User: A glutamate juts from a helix beside a largely hydrophobic strand in the VRR-NUC domain-containing protein of an unclassified Lactococcus. What makes a good nanobody against this site?

The target, possibly one domain of the protein, is: MIAAEKIFENKIKKYLEKNGCYFLKIMGGVPGVPNGTPDILACINGYFVGIEVKRPDGKGRVTQIQRYQLGRIEQAGGIAFIADDWEETKGTIDRIIQLSKAST

The starting nanobody is: QVQLQESGGGLVQAGGSLRLSCAGSGRTYSISSMAWFRQAPGKEREFVSSIDLAIGSTVYRDSVKGRFTIARDNAANAVYLQMNSLKPEDTAVYYCAAKTFGSLHFYWGQGTQVTVSS

The predicted pose of the binder on its target:
Amino acid sequence: MIAAEKIFENKIKKYLEKNGCYFLKIMGGVPGVPNGTPDILACINGYFVGIEVKRPDGKGRVTQIQRYQLGRIEQAGGIAFIADDWEETKGTIDRIIQLSKAST
Amino acid sequence: QVQLQESGGGLVQAGGSLRLSCAGSGRTYSISSMAWFRQAPGKEREFVSSIDLAIGSTVYRDSVKGRFTIARDNAANAVYLQMNSLKPEDTAVYYCAAKTFGSLHFYWGQGTQVTVSS
């Protein structure tokens, strides 16, 4: 139970690795990392992708600052989403992989 | 930023059919689901149907189940609403809506009028 979010996050990371995506796990409380930065920042099919990971049992909550940071990514032309269900998360990653490749 | 444009509305006799289309443009890659809402004069806007663009799952308002079908065309960045067995109570302005992943933003079209004569 305590590790439910971490188990889910590791599943996402393995799927990103399987599909050749570059990503970083972002640790909170590190100098220079703004509050609310998404748990995973990834490059998928050339898109900058921010992934906020929540417990897949529906008990996780997205804070206002987390929504703000996701919004900033989206506004800059990236993709930002909350991962709280495996089927939807996998489907989202798969869809991004199938998009026309992001231009520079 | 995403722009939505509805089409396909019009006047039809009860029992008839119409197909509404909603085309998206702009940063459509960030849209996670699309939906149809409708608003009759003097009433609140109400949900009609939605479709998840990643997995294709659909939801329908009970009063339209079996009569309306939502479908997506991801290649065209569009969704359609096939409306069969239309009734006068289906008369409304129909709005296309789109939400981004995580429901961070909602976008609305300008609406298309559907009028079902008795």

Advisor: Structures and shifts in binding here all come from computation, with no measurement to confirm them. Numbering runs sequentially along each chain rather than by an antibody scheme. The starting nanobody has no dependable pose on the target.

User: What does mutating the binder's serine 32 to lysine, in CDR1, do?

Advisor: It is predicted to strengthen binding, and this candidate becomes the current lead. The nanobody now settles into a pose, but Lys32 makes no consistent target contact, so the contacts leave the gain unexplained.

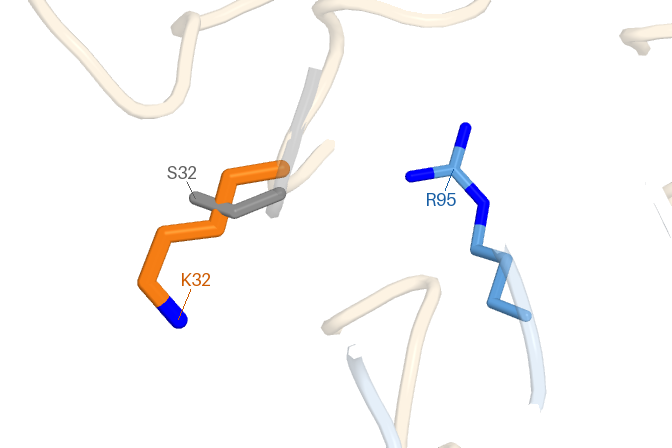
Serine 32 to lysine near target Arg95, with the old side chain gray, the new one orange and target residues blue. Only one of the repeated predictions is pictured each time, with dashes for its possible hydrogen bonds; the text goes by what most predictions agree on, which may be fewer bonds.

User: In CDR3, what about phenylalanine 101 to leucine with glycine 102 to phenylalanine?

Advisor: The pair is predicted to weaken binding, so the current lead stays. Phe101 rests on target Ile79, Ala80, Phe81 and Thr92, and the Gly102 backbone hydrogen-bonds to target Glu74. The candidate has no reliable pose, and either mutation could be responsible.

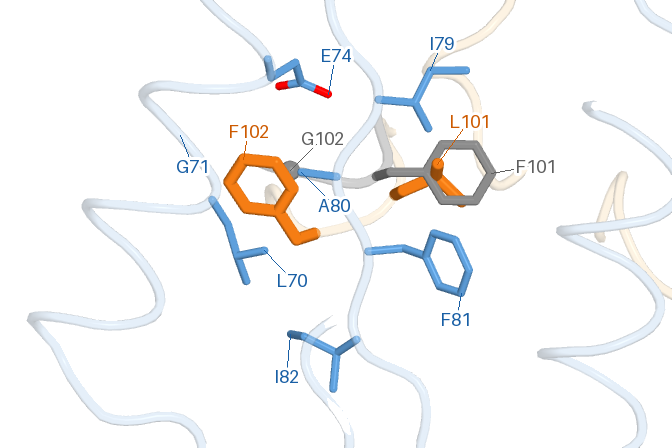
Phenylalanine 101 to leucine and glycine 102 to phenylalanine, with target Glu74, Ile79 and Phe81.

User: And phenylalanine 101 to glutamine alone?

Advisor: That is predicted to be severely damaging and is dropped. No convincing pose remains, probably because a polar amide is a poor partner for the hydrophobic patch around target Ile79 and Phe81.

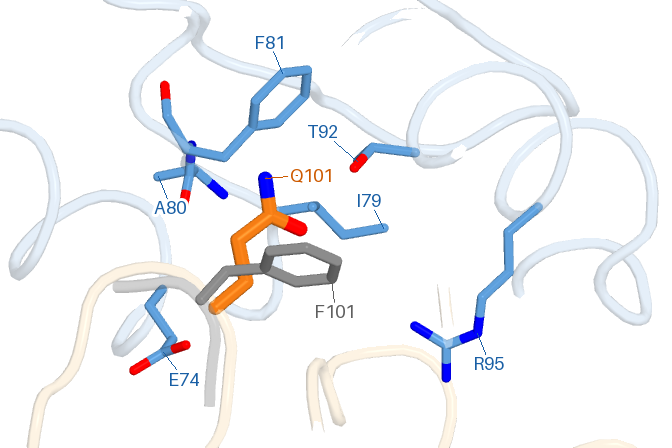
Phenylalanine 101 to glutamine, laid onto the earlier pose, with target Ile79, Phe81 and Thr92.

User: How does leucine 53 to serine fare in CDR2?

Advisor: It is expected to be a much weaker binder and is set aside. Leu53 lies against target Arg95, whose long side chain offers a packing surface. Serine is presumably too short to cover it, and the pose becomes uncertain.

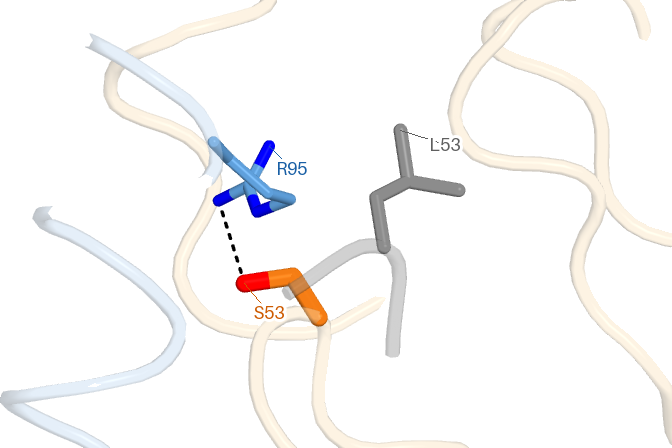
Leucine 53 to serine, with target Arg95.

User: What about serine 30 to isoleucine in CDR1, plus glycine 102 to threonine?

Advisor: Together they are predicted to stabilize the complex, and both enter the current lead. Ile30 leans on target Glu74, as serine does. Thr102 hydrogen-bonds to Glu74 and adds packing against it and target Leu70, where glycine offers only a backbone bond. The binder gives up Arg27's bond to the target Gln75 backbone and Tyr29's packing on target Gly77. The extra packing may help, though neither mutation is isolated.

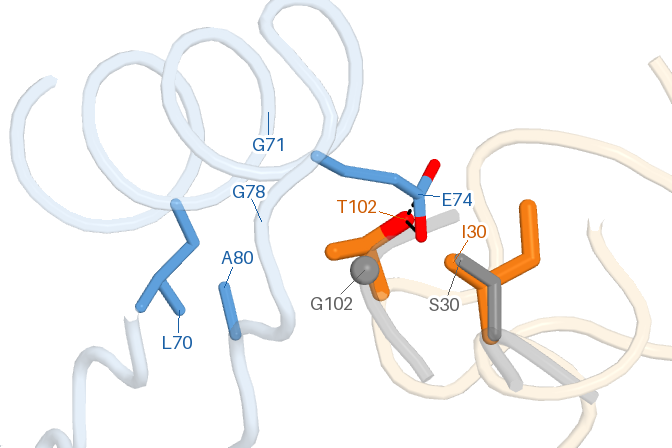
Glycine 102 to threonine and serine 30 to isoleucine, with target Leu70, Glu74 and Ala80.

User: Suppose arginine 27 goes to threonine in CDR1, and threonine 100 to glutamate in CDR3?

Advisor: This is predicted to impair binding sharply, leaving the current lead unchanged. Arg27 bonds to the backbone of target Glu74 and touches target Gly77, while Thr100 hydrogen-bonds to Glu74. The candidate lacks a clear pose. Threonine may not reach as arginine does, and a new glutamate could repel Glu74.

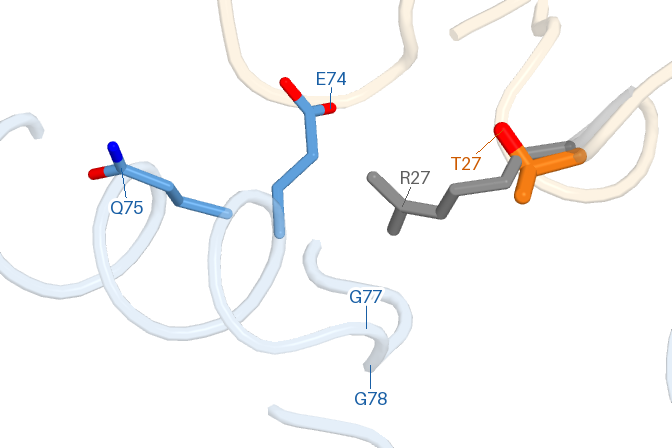
Arginine 27 to threonine, laid onto the earlier pose, with target Glu74, Gln75 and Gly77.

User: What of threonine 28 to valine, isoleucine 30 to valine and threonine 102 to tryptophan?

Advisor: The trio is predicted to destabilize the complex greatly and is discarded. In the current lead, the Thr28 backbone bonds to target Arg95, and Ile30 and Thr102 both meet target Glu74. No firm pose survives. Tryptophan's bulk is a plausible cause, but the valines could contribute.

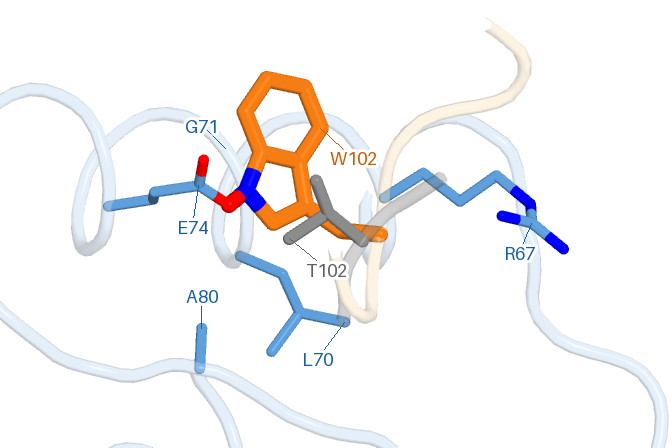
Threonine 102 to tryptophan, with target Leu70, Glu74 and Ala80.

User: How about aspartate 52 to asparagine and leucine 53 to tyrosine in CDR2, with phenylalanine 101 to leucine?

Advisor: This set is predicted to be advantageous and becomes the current lead. Asp52 sits near the like-charged target Glu88, whereas neutral Asn52 hydrogen-bonds to it. Tyr53 keeps the packing on target Arg95, and Leu101 holds target Phe81 and Thr92 but releases Ile79.

Elsewhere, Arg27 gains a bond to the target Gly77 backbone and Ala54 meets Glu88, while framework Arg72 nears the like-charged Arg95. Hydrogen bonds from the binder's Thr28, Tyr29 and Thr100 disappear. Relief of charge repulsion is an appealing explanation, though the mutations share the credit.

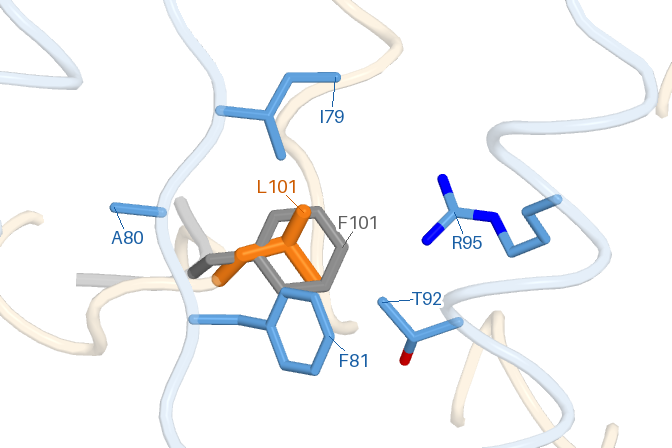
Phenylalanine 101 to leucine, with target Ile79, Phe81 and Thr92.

User: In CDR1, what about threonine 28 to glutamine, tyrosine 29 to tryptophan and lysine 32 to tyrosine?

Advisor: These are predicted to weaken binding substantially, and none is kept. Thr28 only grazes target Arg95, but Tyr29 nestles among target Tyr47, Ile79 and Leu99, and Lys32 now forms a salt bridge with target Glu88. The pose is no longer dependable, perhaps through losing that charge pair or crowding the Tyr29 site.

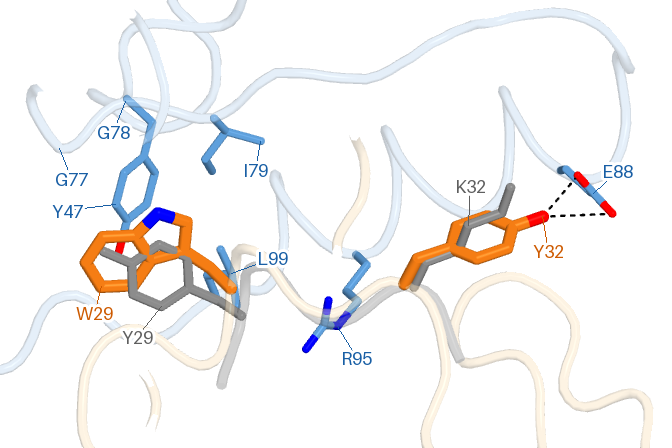
Tyrosine 29 to tryptophan and lysine 32 to tyrosine, with target Tyr47, Ile79, Glu88 and Leu99.

User: And isoleucine 30 to phenylalanine, alanine 54 to tryptophan and threonine 102 to alanine?

Advisor: A far weaker binder is expected, so the current lead stands. Ile30 touches target Glu74, Ala54 fits against target Glu88 and Gly91, and Thr102 bonds to Glu74 and the target Ala80 backbone. The candidate finds no settled pose. The rings may be too large, and alanine has no hydroxyl to offer Glu74.

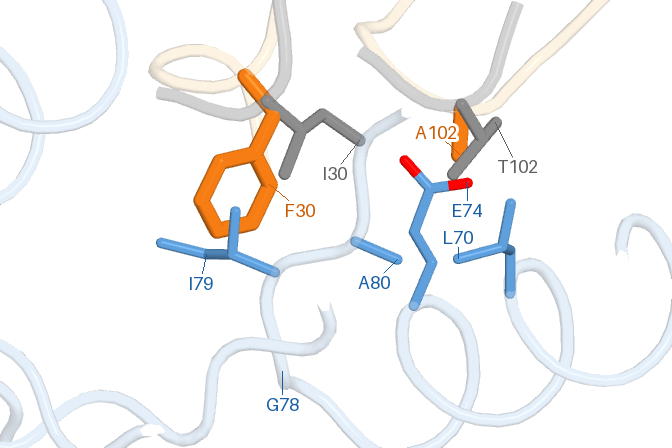
Threonine 102 to alanine and isoleucine 30 to phenylalanine, with target Leu70, Glu74 and Ala80.

User: What does threonine 102 to serine do by itself?

Advisor: It is predicted to improve binding, and Ser102 joins the current lead. Serine keeps the hydrogen bond to target Glu74, along with the backbone pairing and packing with target Ala80, while shedding the packing on Glu74 and target Leu70. Threonine's methyl therefore seems dispensable, although the contacts do not show why removing it helps.

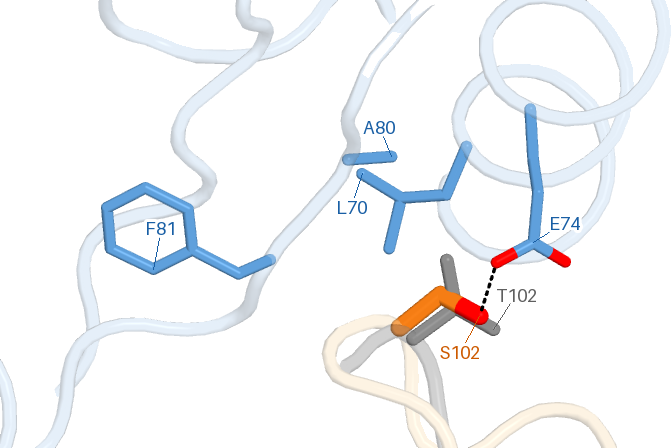
Threonine 102 to serine, with target Leu70, Glu74 and Ala80.

User: And tyrosine 29 to arginine?

Advisor: The mutation is predicted to be highly damaging and is not retained. It replaces the ring packed against target Tyr47, Ile79 and Leu99 with a flexible, charged chain. No credible pose results, suggesting that this hydrophobic surface suits tyrosine much better.

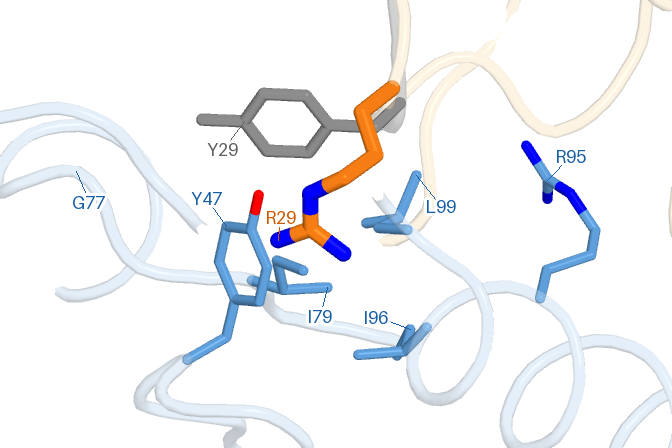
Tyrosine 29 to arginine, laid onto the earlier pose, with target Tyr47, Ile79 and Leu99.

User: What about arginine 27 to tyrosine, tyrosine 53 to histidine and threonine 100 to alanine?

Advisor: They are predicted to destabilize the complex markedly and are left behind. Arg27 bonds to the backbone of target Glu74, Gly77 and Gly78, whereas Tyr27 holds nothing steadily. His53 only brushes target Arg95, and Ala100 loses threonine's faint touch on Glu74. The binder also shifts: Tyr29 leaves its hydrophobic site for Glu74, Ile30 moves onto target Ile79, and Asn52 packs against target Glu88. These contacts apparently cannot replace the lost ones.

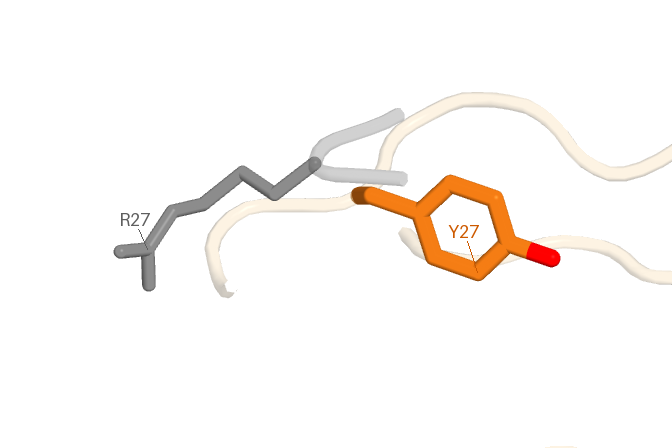
Arginine 27 to tyrosine, with the old binder laid onto the new pose and no target residue close enough to draw.

User: How do tyrosine 53 to glutamate, leucine 101 to threonine and serine 102 to tyrosine fare?

Advisor: Binding is predicted to weaken greatly, so the current lead remains. Tyr53 covers target Arg95, Leu101 meets target Phe81 and Thr92, and Ser102 links target Glu74 and Ala80. Although glutamate could in principle pair with Arg95, no trustworthy pose emerges. Lost packing or crowding at 102 may be the reason.

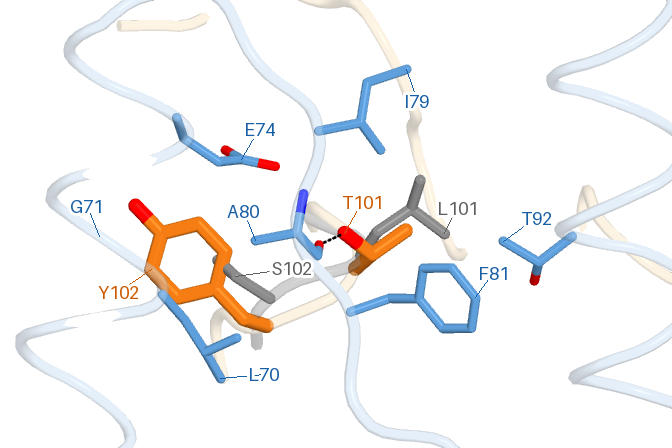
Serine 102 to tyrosine and leucine 101 to threonine, with target Glu74, Ala80, Phe81 and Thr92.

User: What about alanine 54 to aspartate with serine 102 to histidine?

Advisor: This pair is predicted to impair binding heavily and is not adopted. The pose becomes unreliable. Aspartate would put a negative charge where alanine touches target Glu88, and histidine may not fit serine's place between target Glu74 and Ala80.

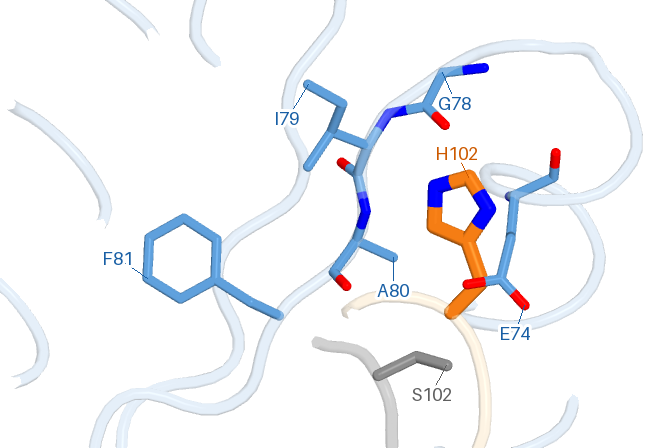
Serine 102 to histidine, laid onto the earlier pose, with target Glu74, Ala80 and Phe81.

User: And isoleucine 55 to tyrosine, in CDR2?

Advisor: The candidate is expected to be a much weaker binder, and Ile55 stays. Both side chains lie against target Glu87, and tyrosine adds packing and a hydrogen bond with target Asp85. Thr100 also regains its bond to target Glu74, and Arg72 leaves target Arg95. However, Tyr53 loses Arg95 and Ala54 loses target Gly91, so the larger ring may pull CDR2 off its seat.

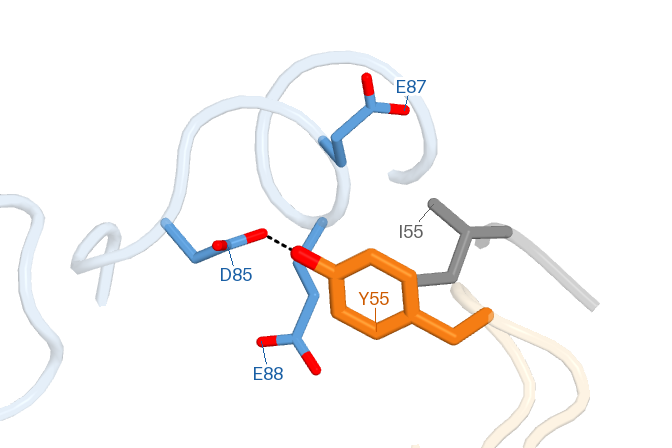
Isoleucine 55 to tyrosine, with target Asp85, Glu87 and Glu88.

User: What happens with arginine 27 to tryptophan and serine 102 to tyrosine?

Advisor: Major destabilization of the complex is predicted, and neither is carried forward. No well-defined pose remains. Tryptophan probably cannot reproduce arginine's bonds to the target backbone around Gly77, and tyrosine may crowd serine's spot beside target Glu74 and Ala80.

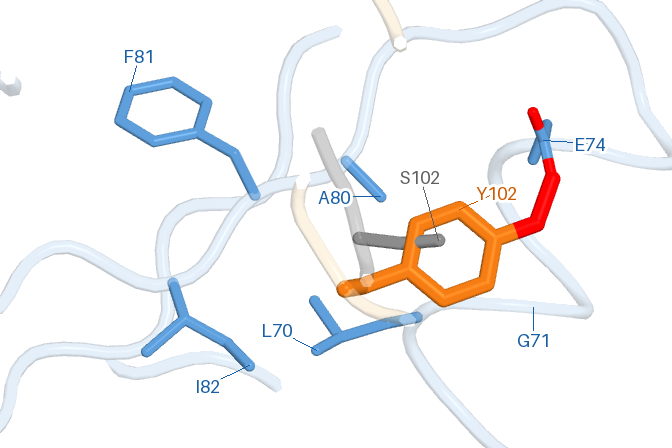
Serine 102 to tyrosine, with target Leu70, Glu74 and Ala80.

User: And isoleucine 30 to serine, asparagine 52 to leucine and leucine 101 to phenylalanine?

Advisor: The combination is predicted to be very damaging, so the current lead holds. Ile30 contacts target Glu74, Asn52 bonds to target Glu88, and Leu101 rests on target Phe81 and Thr92. The candidate has no secure pose. Ser30 and Phe101 both occur in earlier leads, which casts some suspicion on leucine's inability to hydrogen-bond at 52.

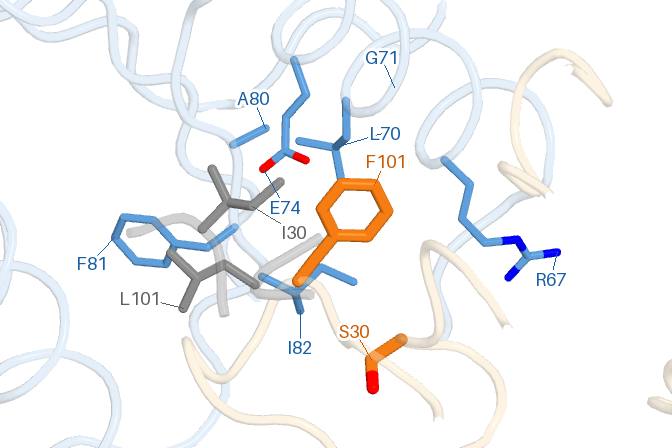
Leucine 101 to phenylalanine and isoleucine 30 to serine, with target Glu74, Ala80 and Phe81.

User: Which design is best overall, and what does this target want?

Advisor: The best carries Ile30, Lys32, Asn52, Tyr53, Leu101 and Ser102. It is predicted to bind far more strongly than the start, with a confidently modelled interface.

Its sequence is: QVQLQESGGGLVQAGGSLRLSCAGSGRTYIIKSMAWFRQAPGKEREFVSSINYAIGSTVYRDSVKGRFTIARDNAANAVYLQMNSLKPEDTAVYYCAAKTLSSLHFYWGQGTQVTVSS

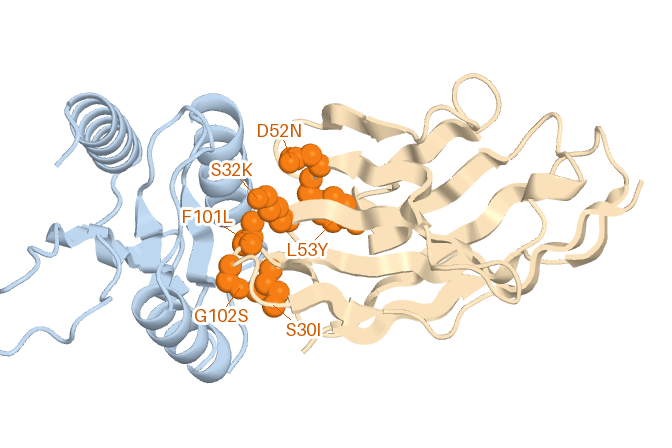
The final complex, with the target pale blue, the binder pale orange and side chains that differ from the start as orange spheres.

The predictions favor hydrophobic packing flanked by polar anchors. Tyr29 covers target Tyr47, Ile79 and Leu99, a hydrophobic residue at 101 meets target Phe81 and Thr92, and Leu104 rests on target Arg67 and Leu70. Target Arg95 suits a sizeable packing partner at 53, tyrosine or leucine.

Target Glu74 is best served by a small hydroxyl side chain at 102, preferably serine, with Ile30 alongside. Target Glu88 pairs with a positive Lys32 and a neutral, hydrogen-bonding Asn52, while Arg27 reaches the target backbone around Gly77.

The predictions argue against arginine at 29, glutamine at 101, serine at 53 and tyrosine at 55. Less certainly, since these come only in combinations, they also disfavor rings at 102, replacing Arg27, and acidic side chains facing target Glu74 or Glu88.